Side-chain swaps in a nanobody against a Champsocephalus pyrin domain-containing protein

The target is a pyrin domain-containing protein from Champsocephalus, possibly a single domain of it: MVDKLLLGTLEDLDKGDFGTFKGFLSQENLDGVKPIAVSKLEDASRGQTVTRMTRSYGGEMAVEVAVKILKEMSNMKAAEKLTKKYAGAVDVS

The starting nanobody, numbered sequentially along its chain, is: QVQLQESGGGLVQPGGSLRLSCAASGTSDAGLSAGWYRQAPGKERELVASIILADFPVYAESVEGRFTISRDNVKNTLYLQMNSLKPEDTAMYYCRDYRSRSWGQGTQVTVSS

The predicted pose of the binder on its target:
């Protein structure tokens, strides 16, 4: 489920913004979060990038990282959309 | 092992205000990314407000401009300030910590004249 949310977010980014997003992934180090190596990102598709994120961070932290990066890119609409989908997809049982 | 305890619910007249609290314990990052949810009788639990990394709040349209989510990083407590309350806001309110996937037990808010 987190994978589908993240994929939708990256698919909504144009080529330039997706490249910028990957750039932040390789440089940004959130509290306890290791950047993903450039070699694992430079030719990665949007789907491959999502897989790298969820394997590196786990599902919940991958969403937090994505929200933070989208804010760093000043893409507040994408950050809000991802957050609402993530928070609204809560399993109540 | 994160534990969440809501408080601050009660009976209030339309137009009134309440502040809900969600005290988080167990880890230092409990409640850092978290949300408030509500469930009225016979309805599904719905998102009210969410905050990511103690910094990025989002809100359901139904509470537009009336509710404010915030966090006290010293007390590790999540708040929901609820203003201009309407009967439609009547529900059990729950907090959730996203990293641990933990829920609180809820606090009842009843808006009635």
């Amino acid at each position: 489920m987190v994978d589908k949310l993240l994929l939708g977010t990256l698919e909504d980014l144009d080529k330039g913004d997706f490249g910028t997003f990957k750039g932040f992934l390789s440089q940004e180090n959130l509290d306890g979060v290791k950047p993903i190596a450039v070699s694992k990102l430079e030719d990665a598709s949007r789907g491959q990038t999502v897989t790298r994120m969820t394997r590196s961070y786990g599902g919940e932290m991958a969403v937090e990282v994505a929200v933070k990066i989208l804010k760093e890119m000043s893409n507040m609409k994408a950050a809000e959309k991802l957050t609402k989908k993530y928070a609204g997809a809560v399993d109540v049982s | 092992q994160v534990q969440l305890q809501e408080s601050g619910g009660g009976l209030v007249q339309p137009g009134g205000s309440l502040r809900l609290s969600c005290a988080a314990s167990g880890t230092s990052d409990a409640g850092l990314s978290a949300g408030w949810y509500r469930q009225a009788p016979g309805k599904e639990r719905e998102l009210v407000a969410s905050i990511i990394l103690a910094d990025f709040p989002v809100y359901a349209e139904s509470v537009e401009g009336r509710f404010t989510i915030s966090r006290d990083n010293v007390k590790n407590t999540l708040y929901l300030q609820m203003n201009s309350l309407k009967p439609e806001d009547t529900a059990m309110y729950y907090c959730r910590d996203y990293r641990s996937r933990s829920w609180g037990q809820g606090t009842q808010v009843t808006v009635s004249s």

Every structure and binding outcome here is a computational prediction, not a measurement.

The first step applies F56E/R96L to the starting design, which serves as the reference until outperformed, and the modelled interface deteriorates sharply. In the reference, F56 in CDR2 lies against target V67, K71, A79, E80 and T83, while R96 in CDR3 touches target V90. The variant cannot be placed reliably. A plausible cause is the exchange of an aromatic ring for a negative charge on a partly nonpolar patch beside E80, although the swaps are not tested apart.

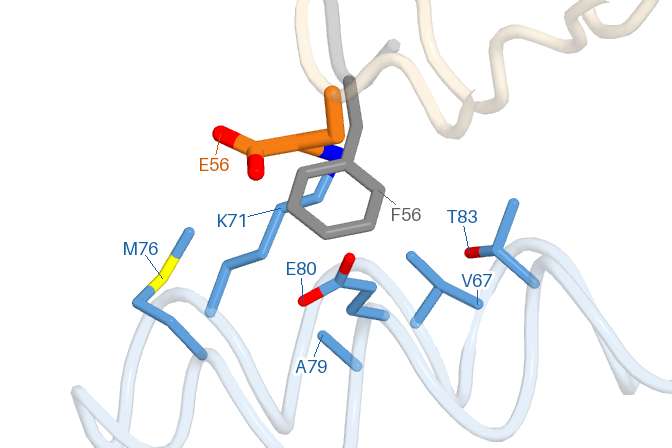
F56E, with the old side chain in gray, the new one in orange and target residues, including V67, K71, A79 and E80, in blue. Dashes in these pictures mark polar contacts in a single prediction; the text goes by what most predictions agree on, which may be fewer bonds.

With S50Q/Y98R, the design scores far below the reference. S50 in CDR2 only grazes target T83 and A87, and Y98 in CDR3 rests on target Y86 and A87. No dependable binding mode emerges, perhaps because a longer polar side chain and a charged one both suit this largely nonpolar stretch of helix poorly.

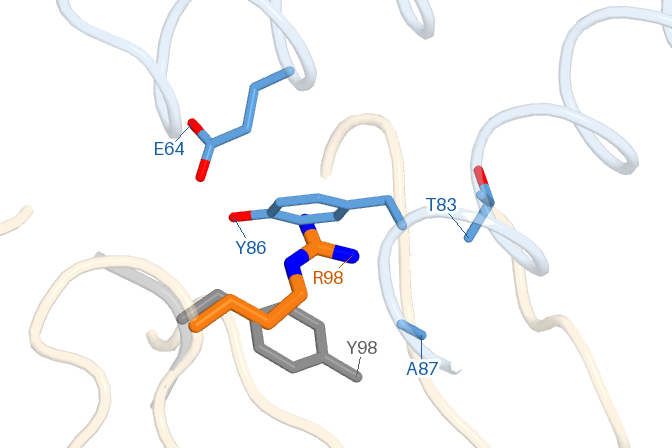
Y98R overlaid on the reference pose, near target E64, T83, Y86 and A87.

Next comes S50L/F56L/V58H/R96Y, which greatly underperforms in silico. L50 reaches target T83, H58 in CDR2 hydrogen-bonds to target E80, and Y96 keeps the contact with target V90. However, L56 retains only K71 from the patch that phenylalanine covered. The binder also loses the packing of S33 on target E64 and of I52 on T83, along with the salt bridge from D55 to K71. The new contacts seem unable to repay this loosening around CDR2.

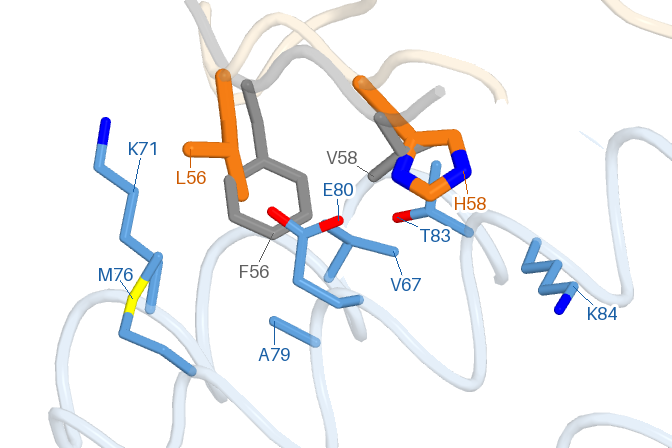
F56L/V58H, with target residues including V67, K71, E80, T83 and K84.

The swaps R96A/Y98M improve the modelled interface. The short A96 hardly reaches target V90, but M98 takes up that contact while still covering Y86 and A87. In the binder's framework, R45 gains a salt bridge to target D91, and L47 meets target K84. Flexible methionine may fit well where the helix gives way to a loop, though neither swap can be credited alone. This variant becomes the reference.

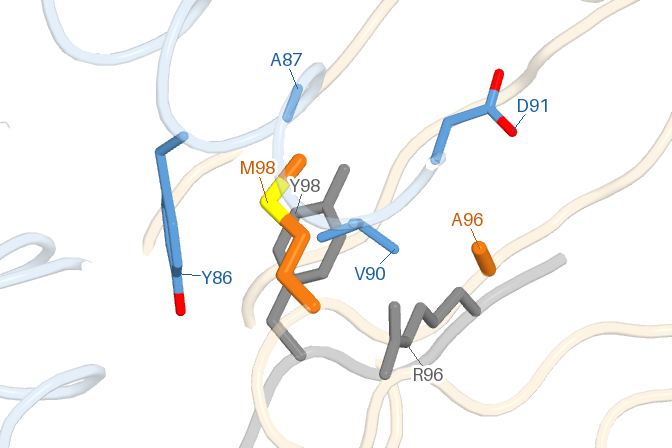
R96A/Y98M beside target Y86, A87, V90 and D91.

After I52Y/R99V, the nanobody is far less likely to bind, by the model. In the reference, I52 in CDR2 nestles among target E64, V67, T83 and Y86, and R99 in CDR3 lies along target E60 and M61 and forms a salt bridge with E64. The variant's position is uncertain. Tyrosine may be too bulky for the isoleucine's niche, and valine cannot pair with a glutamate.

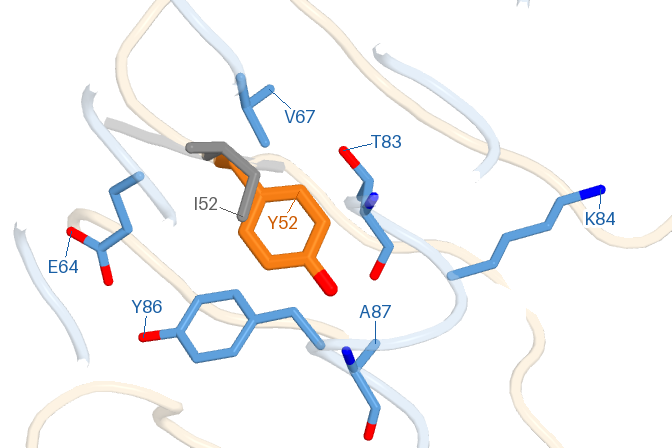
I52Y superposed on the reference pose, among target residues including E64, V67, T83 and Y86.

The pair G31L/A54G scores above the reference. Neither position 31 in CDR1 nor position 54 in CDR2 touches the target consistently, before or after, so the contacts do not explain the gain. Both swaps are carried forward.

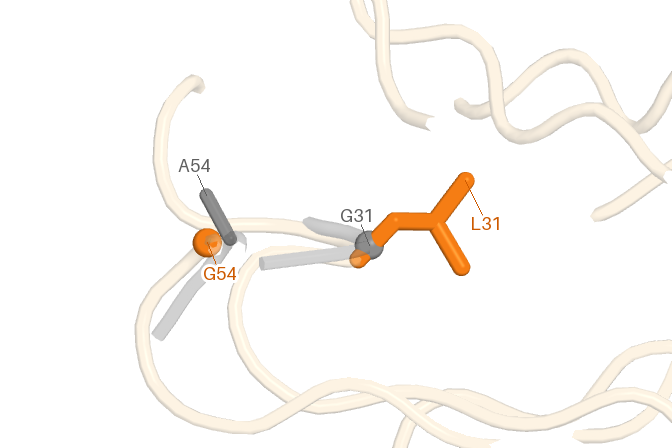
G31L/A54G, with no target residue close enough to be drawn.

Under L53D/F56V/V58L/D97R, the modelled interface deteriorates severely. The reference uses CDR2 residue L53 to cover target E64 and K68, F56 to span the patch around V67 and A79, and V58 to meet E80, T83 and K84. D97 in CDR3 has no lasting contact. The variant finds no clear placement. Aspartate at 53 could be repelled by E64, and valine at 56 probably lacks the reach of the ring.

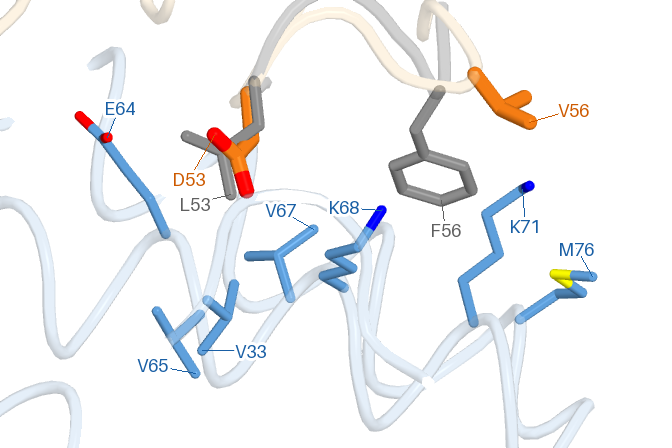
L53D/F56V overlaid on the reference pose, with target residues including E64, V67, K68 and K71.

The following step, I52T/D55N, underperforms in silico by a wide margin. Both swaps roughly preserve shape while changing chemistry. Threonine brings a hydroxyl to the spot where I52 meets target V67 and Y86, and asparagine removes the charge with which D55 pairs with target K71. The model no longer settles on a complex, which suggests that shape alone is insufficient at one or both positions.

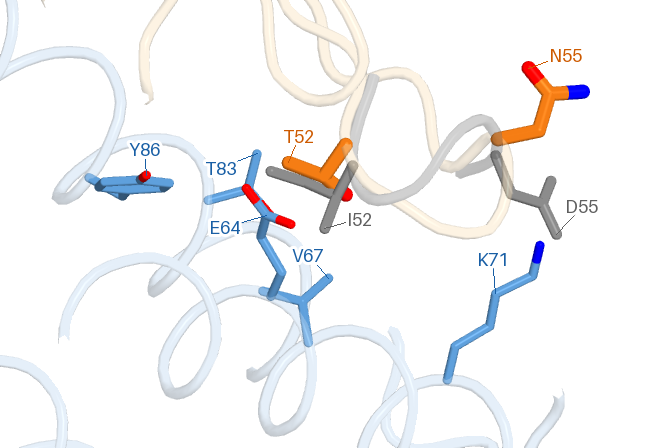
I52T/D55N with target E64, V67, K71, T83 and Y86.

L53P/A96E leaves the design much less likely to bind, by the model. L53 had rested on target E64 and K68, and A96 had just brushed target V90. The variant has no trustworthy pose, but proline could distort the CDR2 backbone, and glutamate would bring a negative charge toward V90 and its acidic neighbour D91.

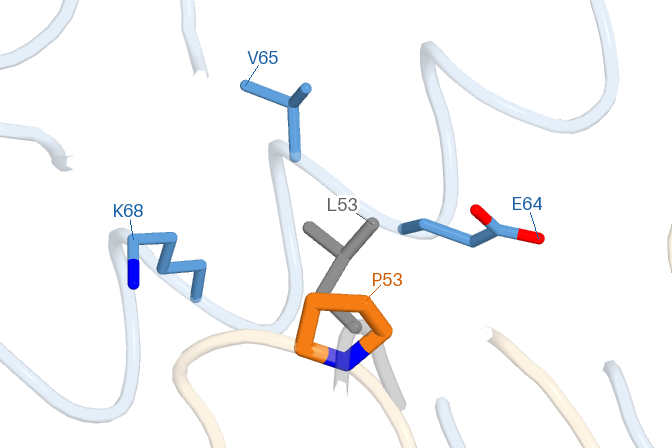
L53P superposed on the reference pose, next to target E64, V65 and K68.

The combination D29R/L53F/A96R/M98Y scores well below the reference. Position 29 in CDR1 stays clear of the target, and F53 adds target V65 to its contacts with E64 and K68. The restored R96 meets target V90, as does framework Y37, while Y98 covers Y86 and A87. Binder D55 gains a backbone hydrogen bond with target K71, but R45 and W103 lose their hold on target D91. These mixed changes do not readily explain so large a drop.

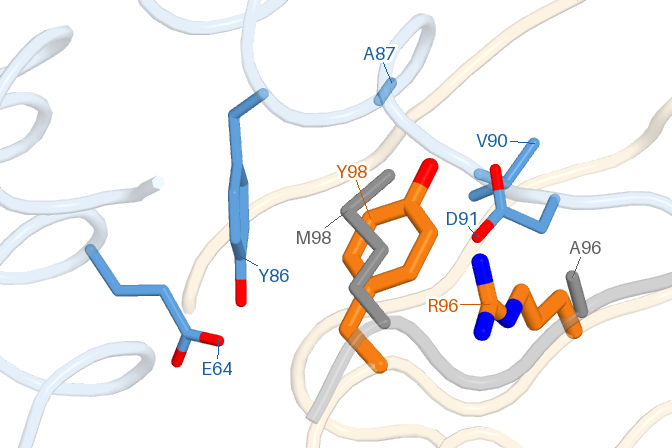
A96R/M98Y with target E64, Y86, A87, V90 and D91.

With the conservative swaps I52V/L53I, the modelled interface deteriorates. The shorter V52 keeps target E64, V67 and T83 but no longer reaches Y86, and I53 keeps E64 but releases K68. Binder R99 also slips off target M61. Both new residues remain hydrophobic, so length and branching appear to matter here too.

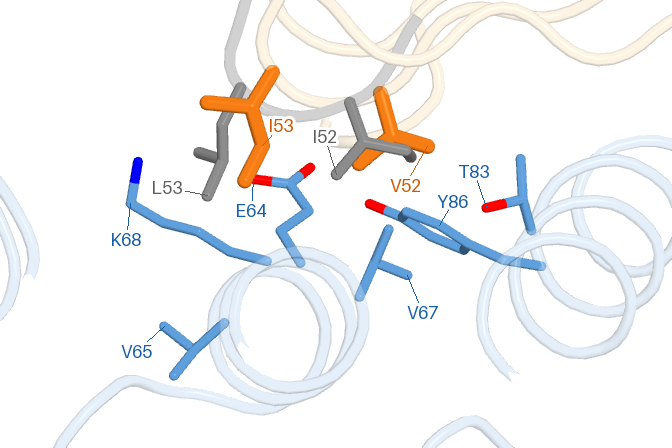
I52V/L53I among target residues including E64, V67, K68 and Y86.

The set S33H/D55Y/M98V/R101K heavily underperforms in silico. It alters several polar links at once: the hydrogen bond from S33 in CDR1 to target E64, the salt bridge from D55 to target K71, and that from R101 in CDR3 to target E60. It also shortens the side chain covering target Y86, A87 and V90. Lysine at least preserves the charge at 101, but without a reliable model of the complex, no single cause stands out.

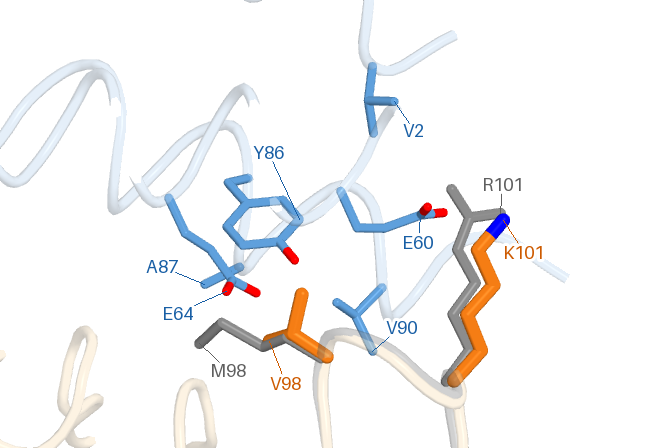
M98V/R101K overlaid on the reference pose, with target residues including E60, Y86, A87 and V90.

The S33G/R99L variant is far less likely to bind, by the model. Both original residues engage target E64, S33 through a hydrogen bond and R99 through a salt bridge. Neither glycine nor leucine has a side chain that can do so, and leaving this carboxylate without those partners may be why no convincing pose is found.

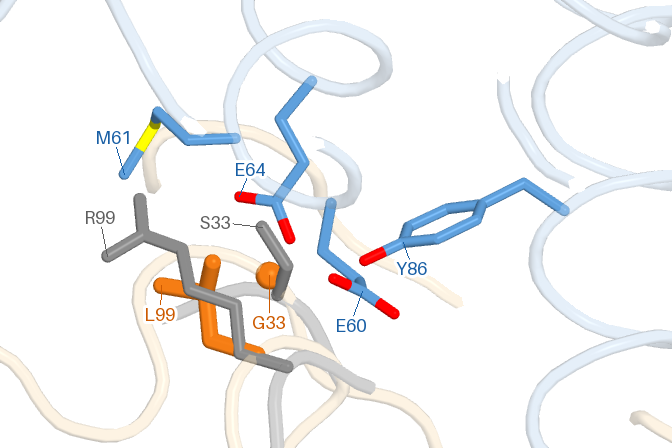
S33G/R99L near target E60, M61, E64 and Y86.

With D29S/S50V/A96R/M98Y, the design outperforms the reference in silico. Position 29 remains away from the target, while V50 sits against target T83 and A87, where serine only skimmed T83. R96, Y98 and Y37 gather around target V90, and Y98 also holds Y86. Binder R45 trades its salt bridge to target D91 for contact with V92, L53 reaches target L30, and I52 leaves Y86.

A96R/M98Y also appeared alongside D29R/L53F, with the opposite result, so the accompanying swaps seem decisive. Valine is an appealing explanation, since it could fill a small gap that the larger glutamine and leucine might crowd, but its effect is not isolated. All four swaps enter the reference.

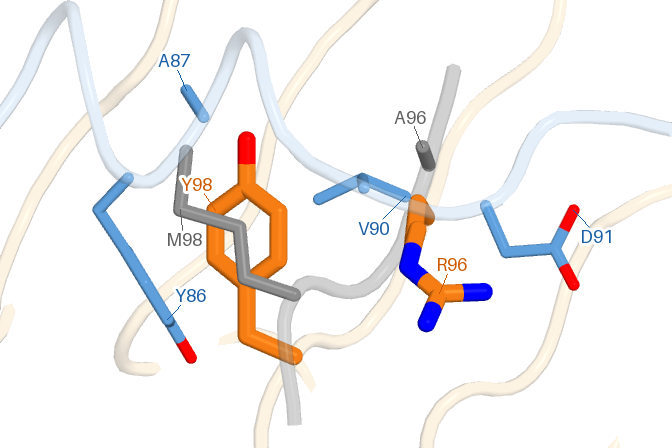
A96R/M98Y shown against target Y86, A87, V90 and D91.

On introducing D55E/R99S, the modelled interface deteriorates greatly. The longer E55 forms salt bridges with target K68 as well as K71, but also approaches the like charges of target D31 and E72. S99 gives up the arginine's contacts with target M61 and E64. Elsewhere, binder I52, L53 and Y98 pick up Y86, M61 and A87 respectively, while Y37 and W103 leave V90 and L53 leaves L30. Repulsion and the missing bridge to E64 may together outweigh the gains.

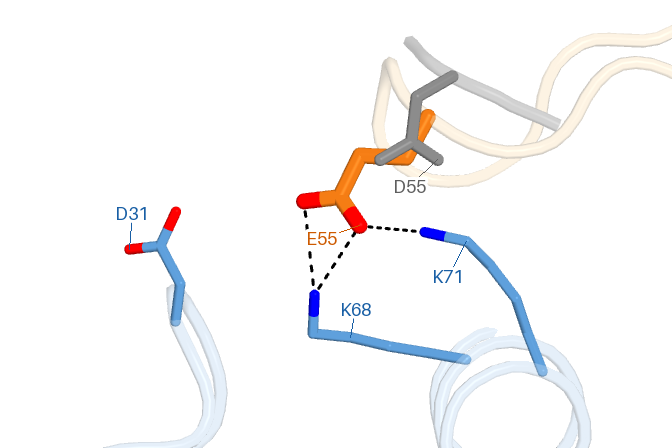
D55E with target D31, K68 and K71.

The F56Y/R96I variant scores far below the reference. Y56 keeps only target K71, losing V67, A79 and E80, as though the added hydroxyl prevented the ring from seating. I96 scarcely meets target V90. Binder Y37 and R45 shift from V90 and V92 to target D91, and V50 leaves A87. Since alanine at 96 was tolerated in an earlier design, position 56 is the likelier cause.

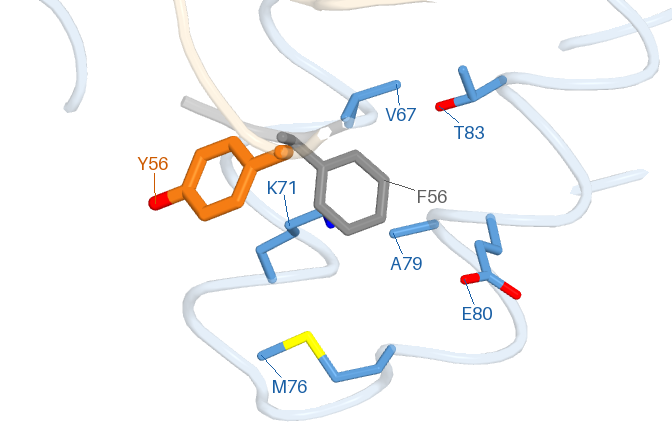
F56Y beside target V67, K71, M76, A79, E80 and T83.

The best design overall, which scores far above the start and has a confidently predicted interface, carries D29S/G31L/S50V/A54G, with R96 and Y98 back in their original form: QVQLQESGGGLVQPGGSLRLSCAASGTSSALLSAGWYRQAPGKERELVAVIILGDFPVYAESVEGRFTISRDNVKNTLYLQMNSLKPEDTAMYYCRDYRSRSWGQGTQVTVSS

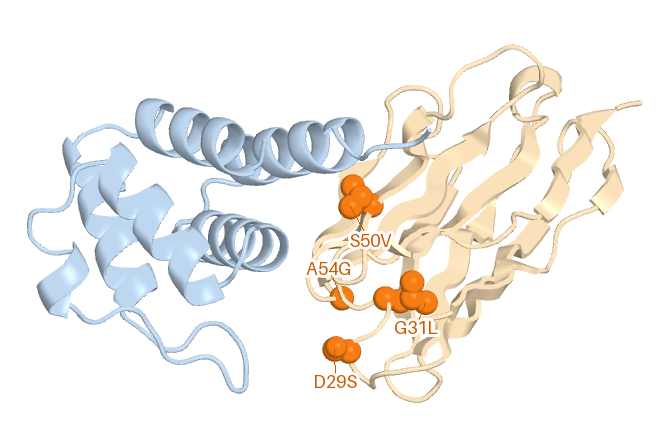
The final complex, with the target in pale blue, the binder in pale orange and side chains that differ from the start as orange spheres.

Because the swaps always come in groups, the preferences at individual positions are inferences. The predictions favor a hydrophobic CDR2 laid across the target's helices: phenylalanine at 56 over V67, K71 and A79, isoleucine at 52 against V67 and T83, leucine at 53 along E64 and K68, and compact valines at 50 and 58 around T83. Charged and polar partners complete the fit, with binder S33 and R99 holding target E64, D55 pairing with K71, and R101 with E60. Framework Y37 and CDR2 residue Y59, never varied, add hydrogen bonds at target A87 and K84.

The region around target Y86 and V90 appears more accommodating, accepting either R96 with Y98 or A96 with M98, supported by framework Y37, R45 and W103. The predictions argue against replacing F56, changing the size or shape of I52 and L53, lengthening or neutralizing D55, and depriving target E64 of its serine and arginine partners.